User: How does this nanobody sit on its target, the flagellar assembly factor FliW?

Target: MKITSRVFGKVEISDDRVITFPNGIVGFPQLKKFALLYDEEKGRETIQWLQSCDEESFAMPVLDPLFVKNDYCPVVDAAILEDVQLREMDDALVLVTVTVPKTLEEMTVNLKGPLIINVEKRKGCQVILEEESYPVKFKIYDILKKNRQKEKV

Starting nanobody: EVQLVESGGRLVRTGGSLRLSCAASGYTYSPLRAGWFRQAPGKEREVVAAISRNIGLTWYADSVKGRFTISRDNAKNTVYLQMNSLKPEDTAVYYCARRFRNPFSDNPFSTAEYWGQGTQVTVSS

Model: In CDR1, L32 rests against target D91, L93 and V119, while R33 forms a salt bridge with target D91. CDR2 covers target L66, L81, L86 and V94, and CDR3 sets F109 among target R17, I19, V119 and R122. Numbering is sequential along each chain. All structures and binding effects here come from computation rather than measurement.

User: With that as the current lead, what does the replacement R101E do?

Model: It is predicted to bind worse. This CDR3 arginine hydrogen-bonds to target Q48 and lies against L93. Glutamate trades those contacts for a salt bridge with target R44, apparently a poor exchange.

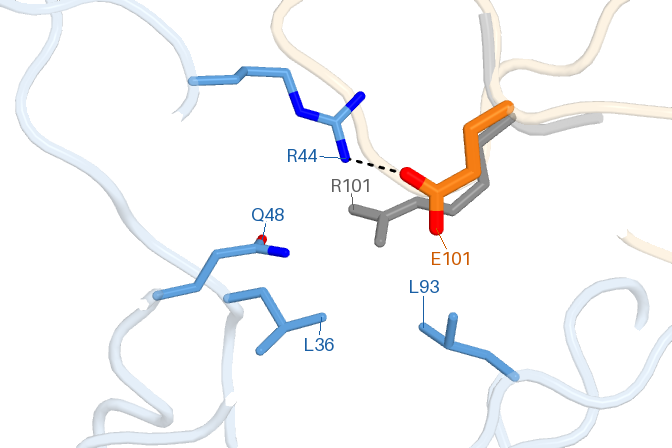
R101E is shown near target L36, R44, Q48 and L93, with the old side chain gray, the new one orange and target residues blue. The close-ups each come from a single predicted structure, whose polar contacts are dashed; the text follows the consensus of the predictions, so the two can differ.

User: What about L57P in CDR2?

Model: It ranks far lower. Leucine meets target L81 and L86, whereas the variant cannot be placed reliably. Proline may both remove hydrophobic contact and distort the backbone.

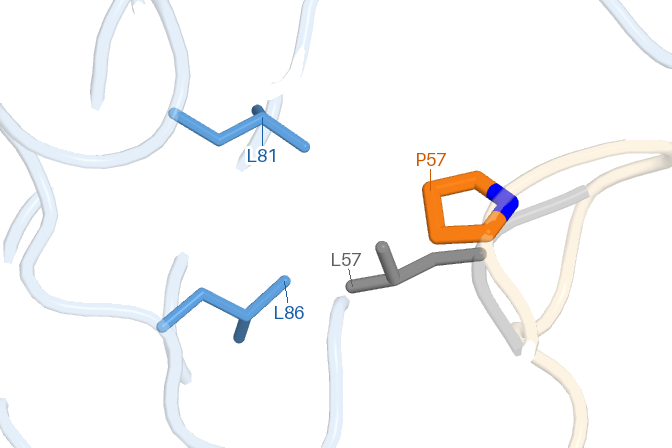
L57P is laid onto the earlier pose beside target L81 and L86.

User: And G56V+F109E?

Model: The predicted effect is strongly negative. Binder G56 only grazes target C73, but F109 occupies the patch around target I19 and V119, and the variant has no dependable pose. Burying a charge there could be costly, though valine might also crowd CDR2.

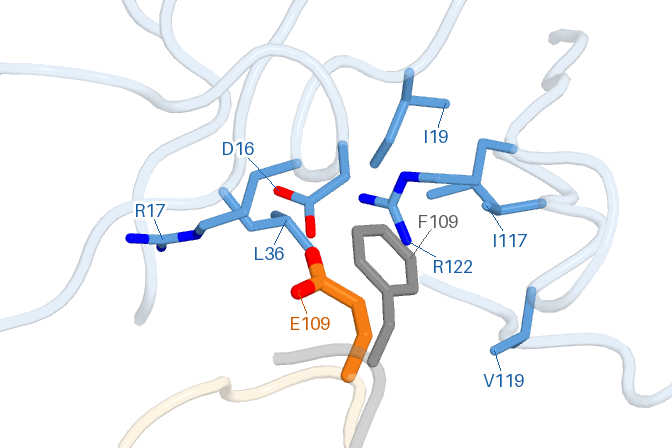
F109E appears among target R17, I19, V119 and R122.

User: How does R101K fare?

Model: It ranks about the same, so the lead stays. Lysine only brushes target Q48 and L93, suggesting that arginine's hydrogen bond is dispensable and that glutamate's problem may be its negative charge.

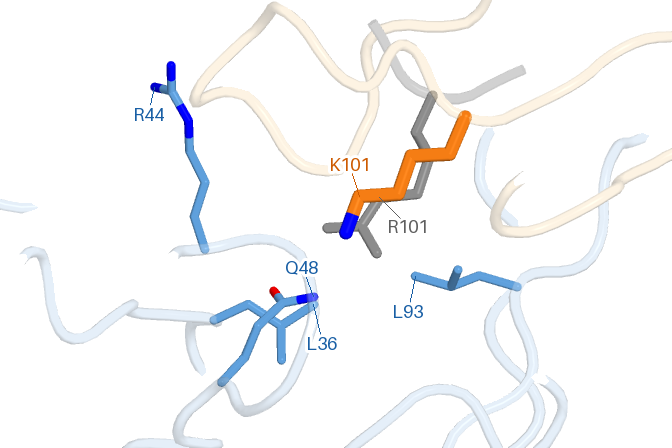
R101K is drawn with target L36, R44, Q48 and L93.

User: What happens with L32N?

Model: It is predicted to bind far worse. Leucine's fit against target D91, L93 and V119 gives way to an uncertain placement of the nanobody. Asparagine is similar in size but polar, so this site probably needs a hydrophobic side chain.

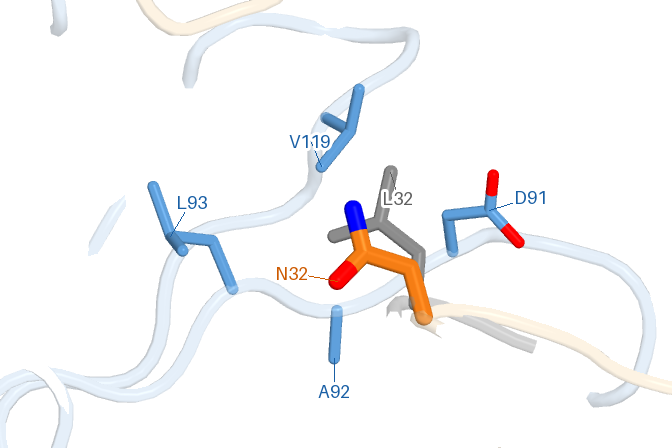
L32N is shown with target D91, A92, L93 and V119.

User: And next door, R33I?

Model: It is predicted to be harmless, but is not kept. Isoleucine loses the salt bridge to target D91 and a hydrogen bond to the M89 backbone, yet still contacts both residues. Its backbone bonds to D91, and binder I55 reaches target V76, which may compensate.

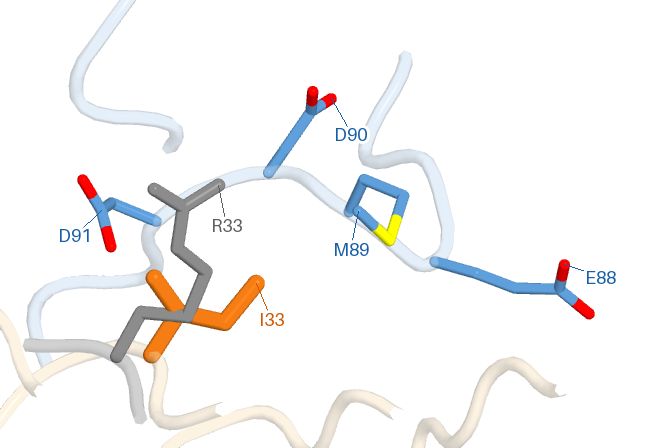
R33I appears beside target E88, M89, D90 and D91.

User: What does Y27D+I55W do?

Model: This variant ranks lower. In CDR1, Y27 has no stable contact, and aspartate just skims target R44. In CDR2, I55 leans on target A92, while tryptophan only grazes C73 and P74. Binder W59 gains contact with target M89. Tryptophan may be too bulky, but either replacement could be responsible.

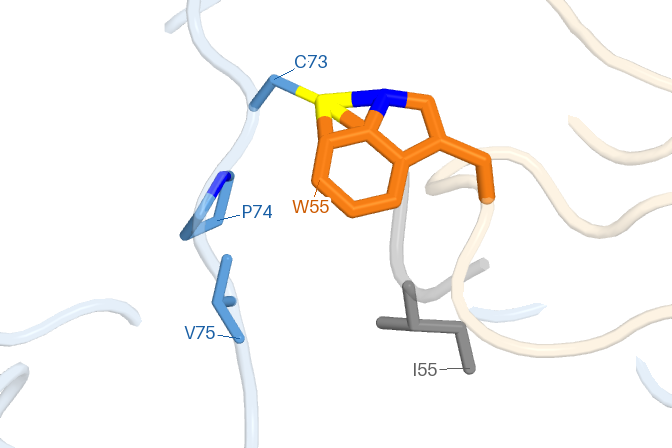
I55W is shown near target C73, P74 and V75, with the old binder laid onto the new pose.

User: How about R53A+N54S?

Model: It is predicted to bind better and becomes the current lead. Alanine gives up arginine's salt bridge with target D64 and its contact with L66. Serine also leaves target L66 but keeps V94, and binder I55 gains target V76. Smaller side chains may let CDR2 settle more comfortably, though neither replacement can be credited alone.

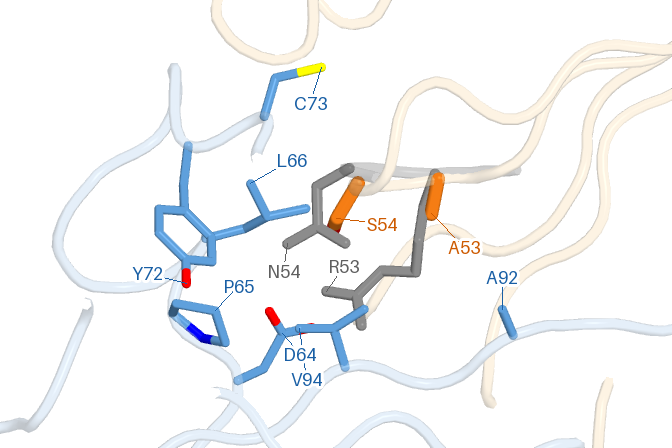
R53A+N54S is drawn with target D64, L66, A92 and V94.

User: What does G56A do on that background?

Model: It ranks higher and is carried forward. Glycine only brushes target P74, whereas alanine forms a backbone-to-backbone hydrogen bond with it and rests on V75. In the binder framework, V47 gains target M89, and N74 moves from target L66 to N70. The methyl group may steady the loop while adding packing.

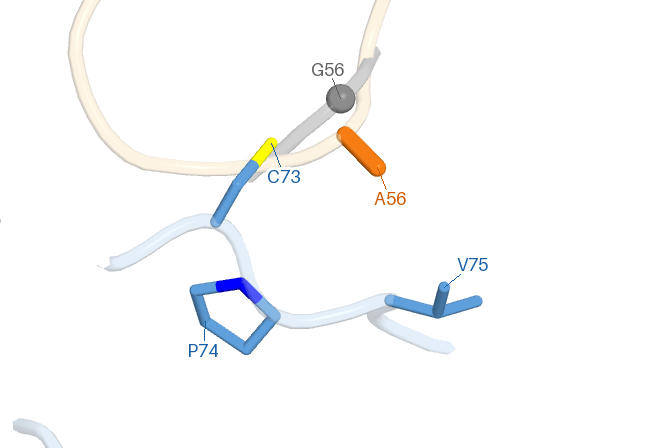
G56A appears beside target C73, P74 and V75.

User: And T111V in CDR3?

Model: The predicted effect is positive, so it joins the current lead. Threonine lightly touches target V119, and valine is similarly loose against D91 and V119, which explains little. The benefit may be indirect: binder D106 gains a salt bridge with target R17 and escapes the like charge of target E40, although binder R33 loses packing against target D91.

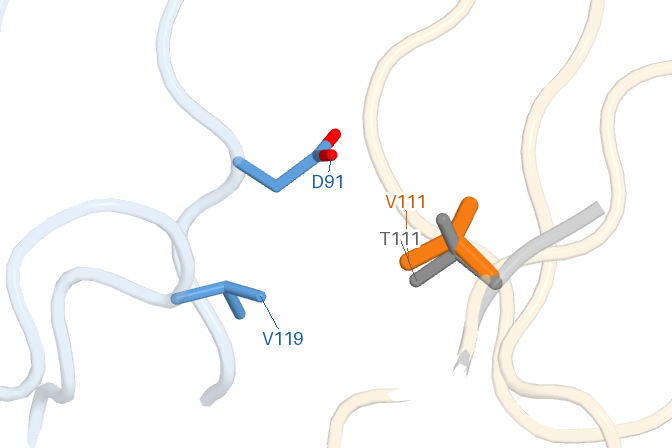
T111V is shown with target D91 and V119.

User: What about D106P+N107E?

Model: It ranks far lower. Binder D106 holds target R17 through a salt bridge and a backbone hydrogen bond, while N107 lies against R17 and bonds through its backbone to target R44. Neither new residue keeps a stable contact, and the pose shifts, suggesting that this stretch anchors CDR3.

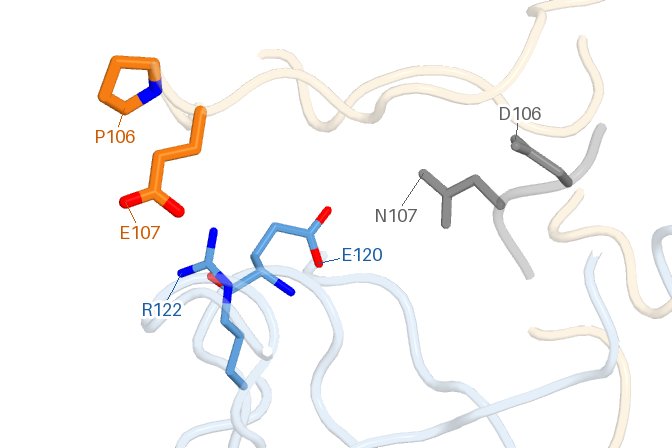
D106P+N107E is drawn with target E120 and R122, with the old binder laid onto the new pose.

User: How does S54V+I55T compare?

Model: It is predicted to bind worse. Valine keeps target V94 and adds L66, Y72 and P74, but threonine loosens the contact with target V76. Binder A56 loses its hold on target P74 and V75, and binder L57 leaves target L81. The added packing seems to come at the expense of the rest of CDR2.

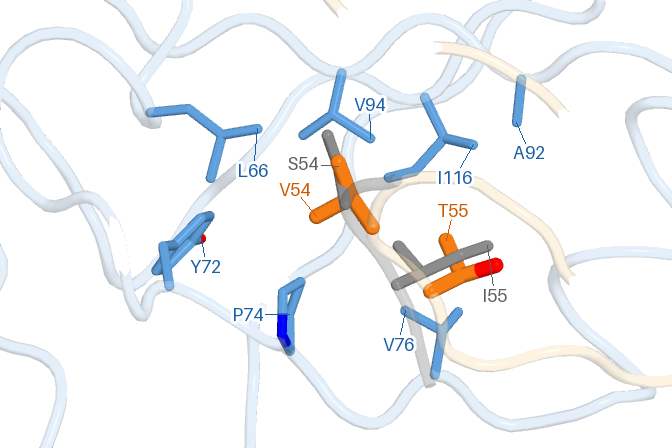
S54V+I55T appears among target L66, Y72, P74, V76 and V94.

User: And S30T+R101W?

Model: The predicted effect is neutral, and the lead stays. In CDR1, threonine swaps serine's hydrogen bond to target D64 for packing against D64 and L93. Tryptophan loses the bond to target Q48, keeps L93, adds L36 and removes a positive charge near R44. Contacts elsewhere also come and go, so gains and losses may cancel.

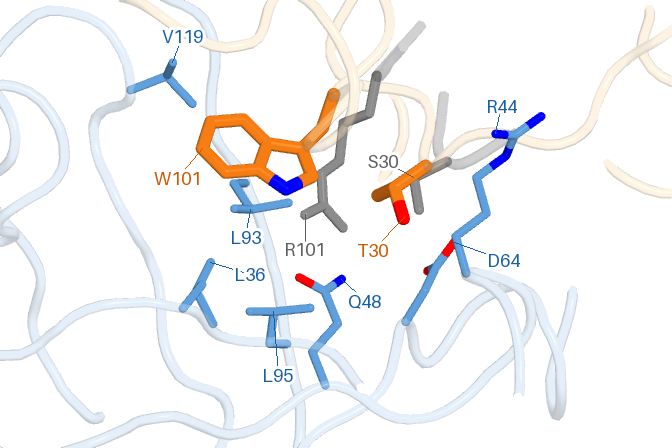
S30T+R101W is shown with target L36, R44, Q48, D64 and L93.

User: What does S30A do alone?

Model: It ranks about level and is not adopted. Alanine only skims target D64 and F67, and binder L32 slips from target L93. Serine's hydrogen bond to D64 appears to contribute little.

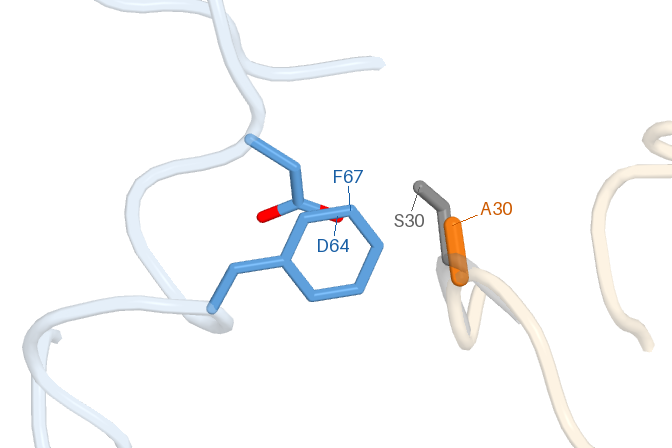
S30A is drawn beside target D64 and F67.

User: What about N107W?

Model: It is predicted to be harmful. Tryptophan still meets target R17, but the backbone bond to target R44 disappears, and binder F109 loses its own contact with R17. The large ring probably disturbs the loop's fit.

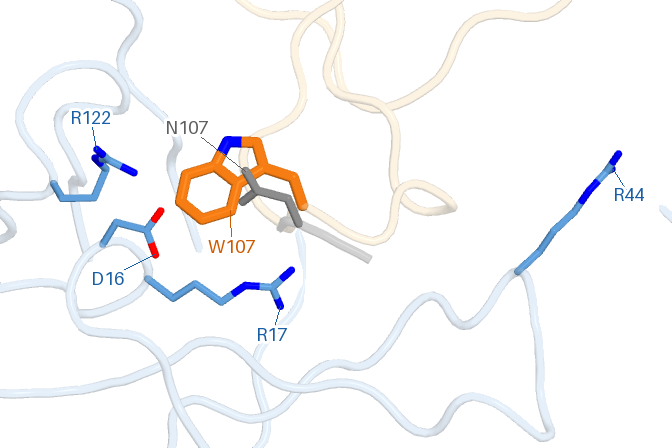
N107W appears with target D16, R17, R44 and R122.

User: And S54R+S110P?

Model: This variant is predicted to bind far worse. Arginine keeps target V94 and adds L66 and a salt bridge with D64. Binder position 110 has no stable contact before or after, yet binder D106 loses its salt bridge to target R17, and N107 its packing there. Proline may reshape CDR3, or arginine may displace CDR2; the pair leaves this open.

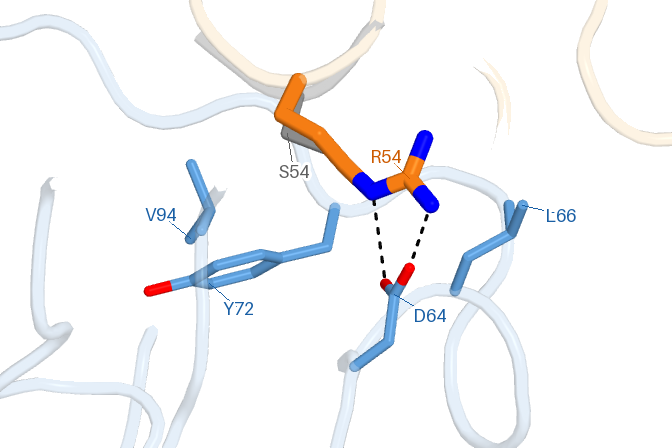
S54R is shown with target D64, L66, Y72 and V94.

User: Which design ranks highest overall?

Model: The one carrying R53A+N54S+G56A+T111V. It is predicted to bind far better than the start, with a confidently modelled interface.

Final nanobody: EVQLVESGGRLVRTGGSLRLSCAASGYTYSPLRAGWFRQAPGKEREVVAAISASIALTWYADSVKGRFTISRDNAKNTVYLQMNSLKPEDTAVYYCARRFRNPFSDNPFSVAEYWGQGTQVTVSS

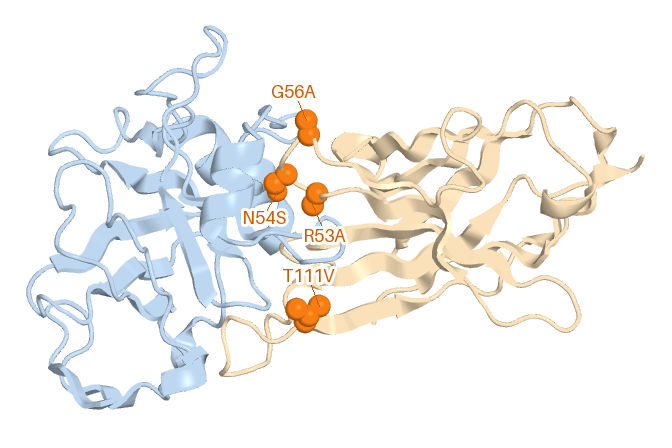
The whole final complex shows the target in pale blue, the binder in pale orange and side chains that differ from the start as orange spheres.

User: What does this target want from a binder?

Model: The predictions favor hydrophobic side chains at binder L32, against target L93, and binder L57, against target L81. The same probably holds for binder F109, near target I19 and V119, although it is only changed in a pair. In CDR2, they favor small residues at 53 and 54 together, isoleucine retained at 55, and alanine at 56, whose backbone pairs with target P74. In CDR3, they favor valine at 111, with D106 and N107 holding target R17 and R44.

Binder positions 30, 33 and 101 are more tolerant, apart from glutamate at 101. The predictions argue against asparagine at 32, proline at 57 and tryptophan at 107 and, less directly, against proline at 106 or 110. They also caution against gaining a salt bridge or extra packing at the cost of established loop contacts.